# Substitutions in a minibinder against an E. coli tRNA methyltransferase

The binder covers an arginine-rich surface of helices and loops, dotted with hydrophobic and acidic side chains, on tRNA (guanine-N(7)-)-methyltransferase from Escherichia coli. All structures and outcomes here are predictions, with no experimental testing behind them.

Target sequence: MKNDVISPEFDENGRPLRRIRSFVRRQGRLTKGQEHALENYWPVMGVEFSEDMLDFPALFGREAPVTLEIGFGMGASLVAMAKDRPEQDFLGIEVHSPGVGACLASAHEEGLSNLRVMCHDAVEVLHKMIPDNSLRMVQLFFPDPWHKARHNKRRIVQVPFAELVKSKLQLGGVFHMATDWEPYAEHMLEVMSSIDGYKNLSESNDYVPRPASRPVTKFEQRGHRLGHGVWDLMFERVK

Starting design, with 73 residues and four helices: MSDEDRFVLGLLTIADVFRELGNPTLSREFRFLANSGDPASEAFLEEMAEYVEILDPEEFVELFEEAYDEYFR

Co-folded model of the target and the binder:
Amino acid sequence: MKNDVISPEFDENGRPLRRIRSFVRRQGRLTKGQEHALENYWPVMGVEFSEDMLDFPALFGREAPVTLEIGFGMGASLVAMAKDRPEQDFLGIEVHSPGVGACLASAHEEGLSNLRVMCHDAVEVLHKMIPDNSLRMVQLFFPDPWHKARHNKRRIVQVPFAELVKSKLQLGGVFHMATDWEPYAEHMLEVMSSIDGYKNLSESNDYVPRPASRPVTKFEQRGHRLGHGVWDLMFERVK
Amino acid sequence: MSDEDRFVLGLLTIADVFRELGNPTLSREFRFLANSGDPASEAFLEEMAEYVEILDPEEFVELFEEAYDEYFR
């Protein structure tokens, strides 16, 4: 593209001209390390979608509590937990391939054997592949609406989804959510409080302090000084 | 206000704009860039944080989408 912008600071209508800067062009969305991980580590840690229920002891090679993270992003929380709790097993679901690649690369670097990942729609996996009463914990951090396709433009945290998650948790299992948008935190609280069989683990019947198992994100850390809030919610399945 | 604080305020403003006006795809991609920490992403966000202070929200979303597509394909 030719650069021929020689312009005054304002156009003829008095509007400010946009500052035009040279951007350093980033090489694709997938780094070489993420691409390598998807090609070489997926066969070891990846789980393909199927219409068959998972057998977690067979998948991980042992009997252990299983934690599911939905929308794990770059995998920072998932990898950290799996590293810190080698006696437990972890399954992550993410639709964004660069995130899956980053997670696989980190898990390989840490030498983890107790982590598996899926690159698929989480609601479909929950319905088709996660056995009832099988999960010790479900984690949903900073969720976007999965259903921004033309058919579904709702937030993921709604009563049917929370009921589905409950059915997959063991008794005493926990659903942990986090968001940095207060109206969504209020919505999550309302949804979860309306469902029989979930008990809020907050002493004040609203939010919990960030547990150590959820690492601070870079965006969260930067914003904290400026009063940017994050809300954690934890609900236990009791029936 | 320090330059770092102005930058961070810009990022928070971008997040608000996308929550209210942008599609979730751009919001998610903004969040991945903001959490990545790599120099190219940081440079891009520094420029976008300046534009969010100047443009009205709808103009900003259009600019961000065009710049993102050109920058990252």

Each trial modifies the reference, the best design so far, and is compared with it. Substitutions carry forward only when a variant becomes the reference. Residues belong to the binder unless marked as the target's.

## Trial 1

F32N + S41Q + E50Q ranks far worse than the starting design. In the reference, F32 in helix 2 rests against target M74 and H96. In helix 3, S41 hydrogen-bonds to target R26 and E50 forms a salt bridge with target R19. The variant has no reliable pose, so its contacts are unknown, but losing the phenyl ring or the negative charge may contribute.

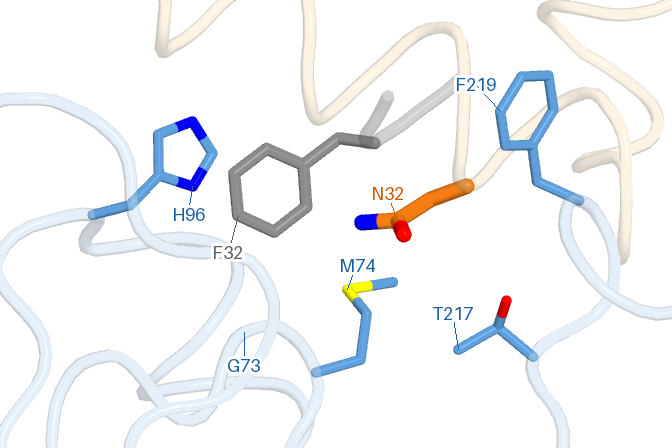
F32N overlaid on the reference pose near target G73, M74, H96, T217 and F219, with the old side chain gray, the new one orange and target residues blue. These views use one predicted model apiece and draw its polar contacts as dashes; the text counts only contacts that most of the models share.

## Trial 2

D5G + E47S + E50Q is predicted to destabilize the complex greatly, leaving the binder's placement uncertain. D5 in helix 1 and E50 can no longer form salt bridges with target R225 and R19, and serine shortens a side chain that lay against target F23. Removing three acids is expected to weaken attraction to this basic surface, which may explain the result.

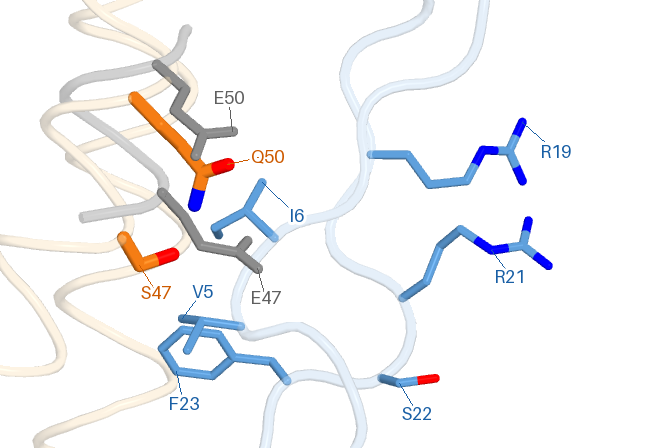
E47S and E50Q with target R19, R21, S22 and F23.

## Trial 3

L33A + A34V + P57E ranks much lower and yields no dependable pose. In the reference, L33 grazes target R26, A34 sits against target F219, and P57 in helix 4 has no lasting contact. Branched valine could crowd target F219 or strain helix 2, though its effect is not isolated.

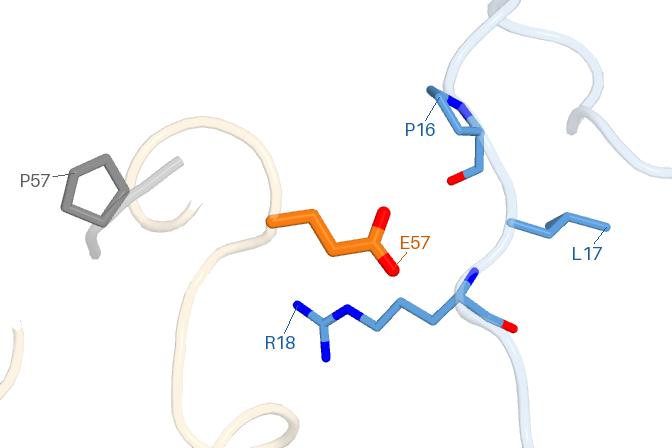
P57E overlaid on the reference pose near target P16, L17 and R18.

## Trial 4

E47Q + M48Y + E70Q is computed to be strongly unfavorable. Beforehand, E47 touches target F23, E70 has a backbone hydrogen bond with target R25, and M48 makes no consistent contact. Glutamine could in principle keep both interactions, and the variant cannot be placed reliably, so the contacts leave this result unexplained.

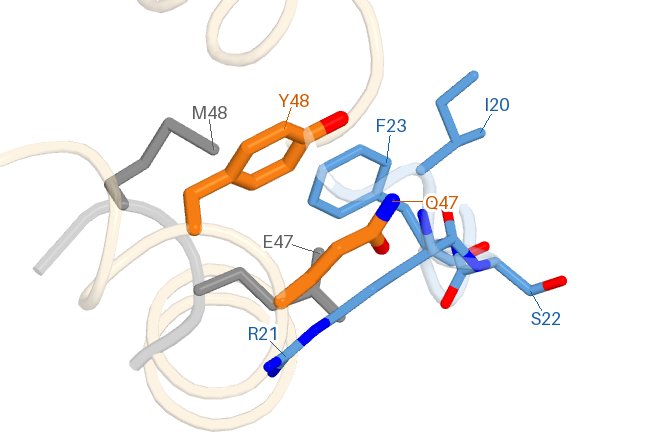
E47Q and M48Y overlaid on the reference pose near target I20, R21, S22 and F23.

## Trial 5

With D5I + N35Q + E59T, the design ranks far lower, and its pose is unresolved. The acids that paired with target R225 and R15 are gone. N35 in helix 2 hydrogen-bonds to the backbone of target F219 in the reference, a geometry that the longer glutamine may not reproduce.

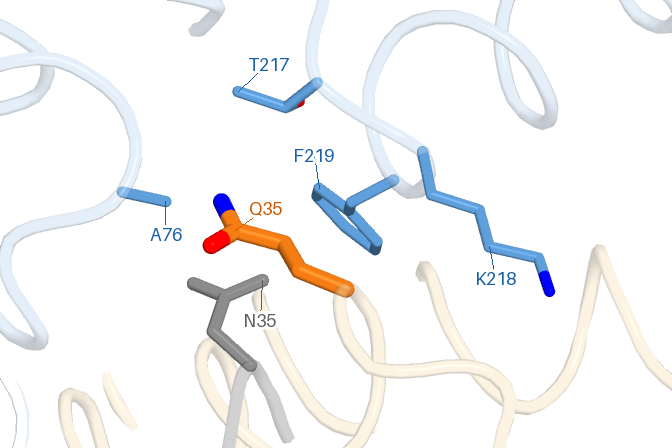
N35Q with target A76, T217, K218 and F219.

## Trial 6

L11M + G37F + E50R ranks much worse, with no trustworthy placement. In the reference, L11 only brushes target F219 and R222, as G37 does target K218. Arginine at position 50 would face target R19 with a like charge, and phenylalanine may restrict a loop where glycine allows a tight bend.

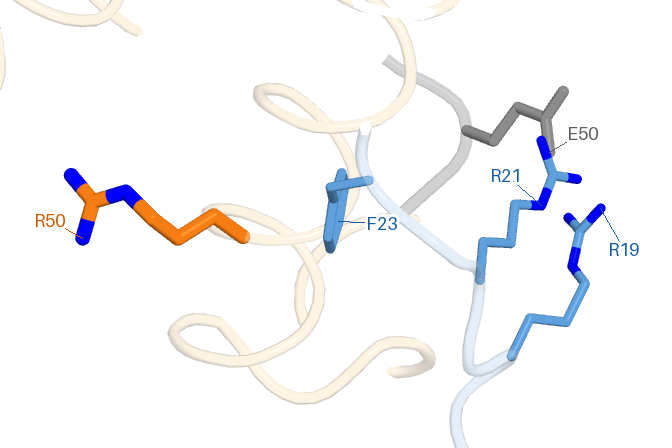
E50R overlaid on the reference pose near target R19, R21 and F23.

## Trial 7

L11Y + E47R + R73Q is predicted to destabilize the complex severely, and no clear pose emerges. R73Q removes a positive charge close to target R25, which would ordinarily ease repulsion. Any benefit may be outweighed by a bulky tyrosine near target F219 and R222, or by the charge reversal beside target F23.

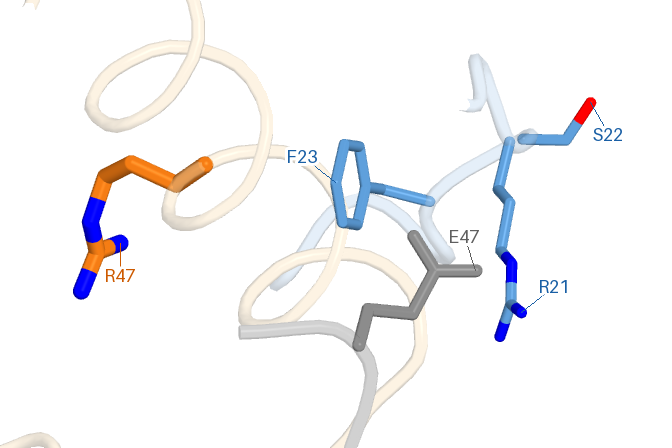
E47R overlaid on the reference pose near target R21, S22 and F23.

## Trial 8

D38N + E42S + E47D ranks far below the reference. Loop residue D38, lightly touching target R26, loses its charge, as does E42, the helix 3 partner of target R222. E47D stays acidic but has less reach toward target F23. Weaker charge pairing is a plausible cause, although the new contacts cannot be established.

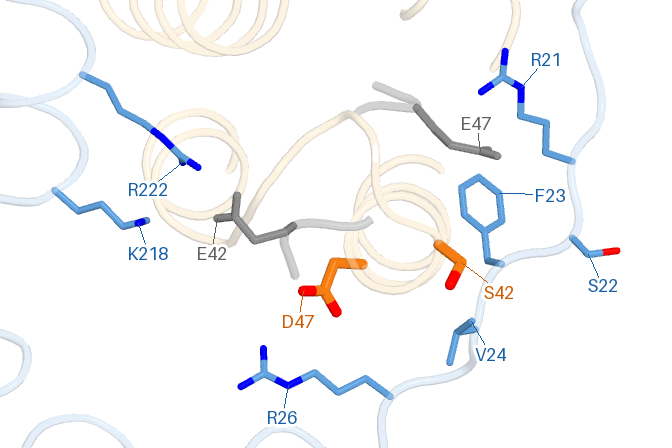
E47D and E42S overlaid on the reference pose near target F23, R26, K218 and R222.

## Trial 9

E4D + E29N + F32L is computed to be highly unfavorable, without a well-defined pose. E4 only skims target R222 and R225, so the helix 2 substitutions seem likelier causes. Asparagine cannot keep the salt bridge from E29 to target R29, and leucine, though hydrophobic, may fit target M74 and H96 less closely than phenylalanine.

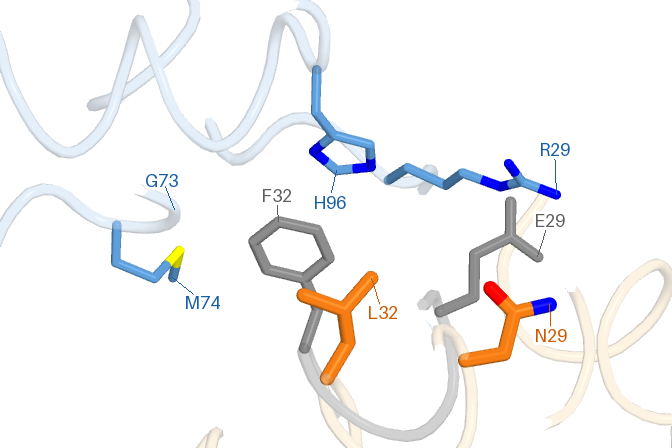
F32L and E29N overlaid on the reference pose near target R29, G73, M74 and H96.

## Trial 10

P24I + S41A + Y51K ranks better and becomes the reference. Where proline only grazed target D144, I24 in helix 2 nestles against target D144 and W146. A41 gives up the hydrogen bond to target R26, and F72 also loses its packing against that arginine. K51 merely brushes target I20, whereas tyrosine hydrogen-bonded to the backbone of target R19. The added packing at position 24 may outweigh these losses, but no single substitution can be credited.

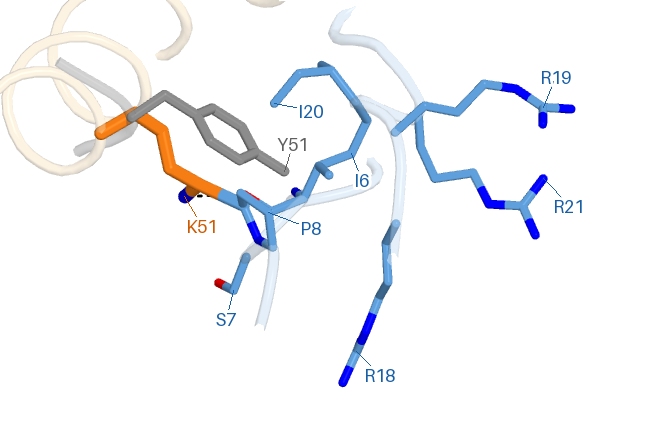
Y51K with target I6, R18, R19, I20 and R21.

## Trial 11

F30H + D38L + E42L ranks far worse than the new reference and cannot be positioned with confidence. D38 has no persistent contact by now, but F30 lies against target F219 and E42 still pairs with target R222. The more polar histidine may suit that aromatic neighbor poorly, and leucine cannot form a salt bridge.

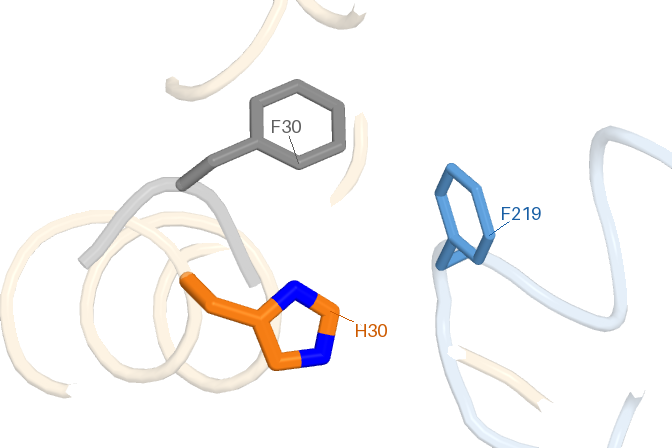
F30H overlaid on the reference pose beside target F219.

## Trial 12

R19L + F32Y + E70F is predicted to destabilize the complex sharply, leaving its arrangement undetermined. In the reference, binder R19 in helix 1 lies along target P145, H147 and W181, while F32 meets target M74, H96, P98 and G99. E70 has no stable contact. Leucine may lack the reach of arginine, and the snug site around F32 may not accommodate an added hydroxyl.

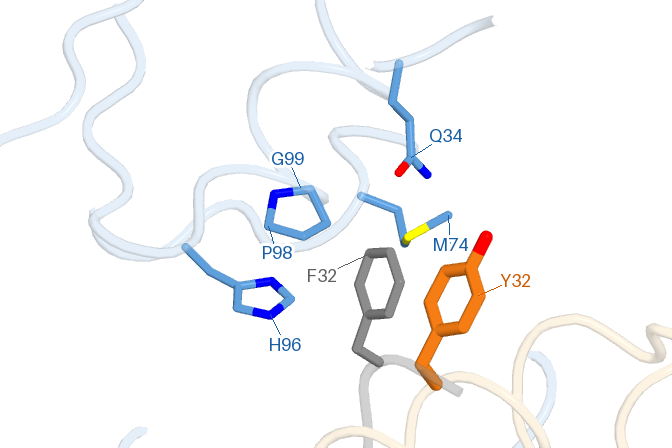
F32Y overlaid on the reference pose near target Q34, M74, H96, P98 and G99.

## Trial 13

For F44V + E59D + R73S, the ranking is much lower and the pose unreliable. E59 no longer holds a target partner in the reference, and R73 makes only glancing contact with target R25, R26 and Q27. F44 in helix 3 leans on target F23, so shrinking it to valine may cost useful aromatic packing.

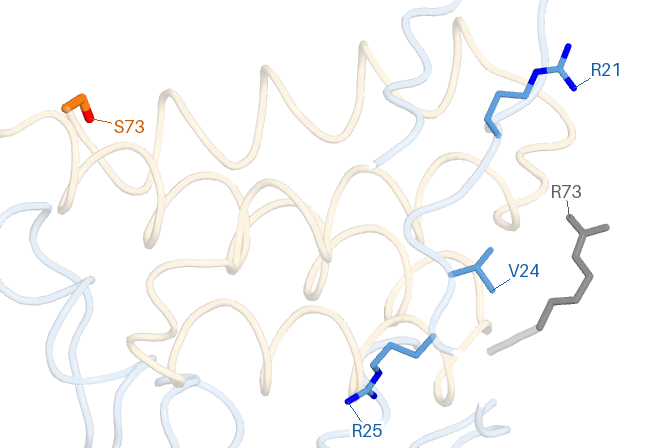
R73S overlaid on the reference pose near target R21, V24 and R25.

## Trial 14

E29R + E42N + F44L is computed to be very unfavorable, with no settled placement. E29 only just reaches target H96 in the reference, but an arginine here could repel target R29. The variant also lacks the acid that pairs with target R222 and the ring that meets target F23.

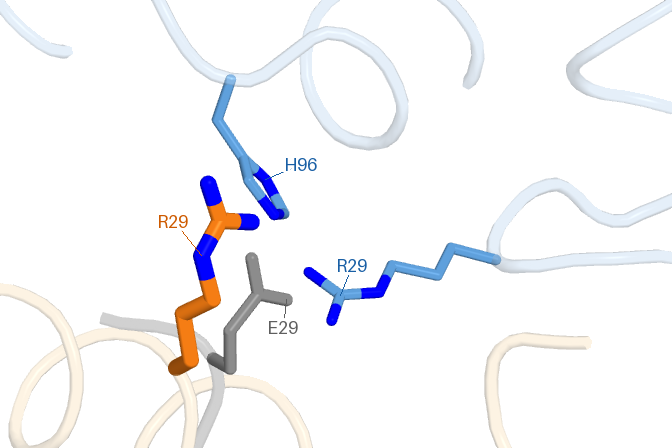
E29R overlaid on the reference pose near target R29 and H96.

## Trial 15

A43L + I54M + L55S ranks higher and is carried forward. Previously, A43 in helix 3 lightly touched target F23, loop residue L55 grazed target P16, and I54 had no sustained contact. None of the new side chains engages the target consistently, and the binder shifts its pose. Direct contacts do not explain the gain, which may reflect altered packing within the binder.

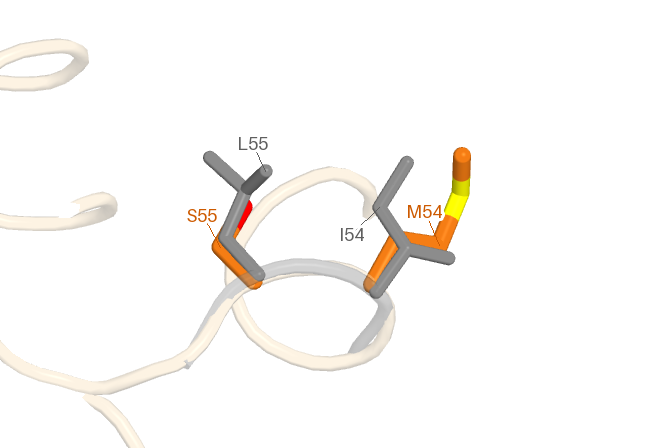
I54M and L55S, with the old binder overlaid on the new pose and no target residue close enough to draw.

## The resulting design and what the target favors

The best design overall carries P24I + S41A + A43L + Y51K + I54M + L55S. It ranks better than the start, and its interface is predicted with confidence.

Final sequence: MSDEDRFVLGLLTIADVFRELGNITLSREFRFLANSGDPAAELFLEEMAEKVEMSDPEEFVELFEEAYDEYFR

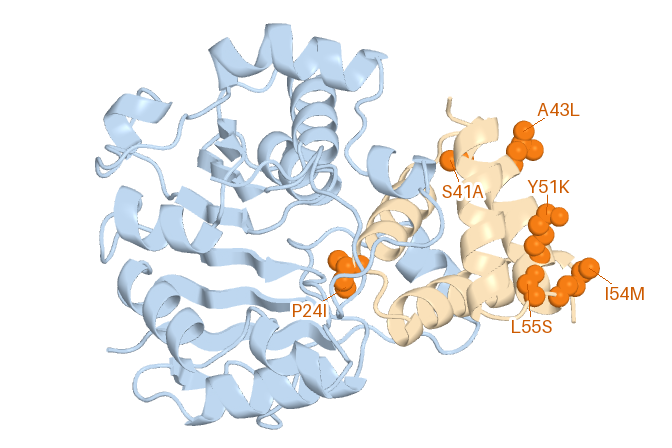
The whole final complex, with the target pale blue, the binder pale orange and side chains that differ from the start as orange spheres.

Because substitutions always come in threes, preferences at single positions are inferences. The predictions favor a hydrophobic center on helices 1 and 2. L12, F30 and a small A34 surround target F219, V8 and L12 cover target L226, and F32 meets target M74. An aliphatic side chain at position 24 extends the packing to target D144 and W146.

Around this center, they favor matched charges and hydrogen bonds. Acids at positions 5, 42 and 62 pair with target R225, R222 and R19, while arginines at 28 and 31 pair with target D144 and D180. N35 hydrogen-bonds to the backbone of target K218 and F219, and the long binder R19 reaches target P145, H147 and W181. The starting hydrogen bonds from positions 41 and 51 appear dispensable.

The predictions argue against removing or reversing acids that face target arginines, replacing phenylalanine at positions 30, 32 or 44 even with similar residues, and enlarging side chains beside target F219.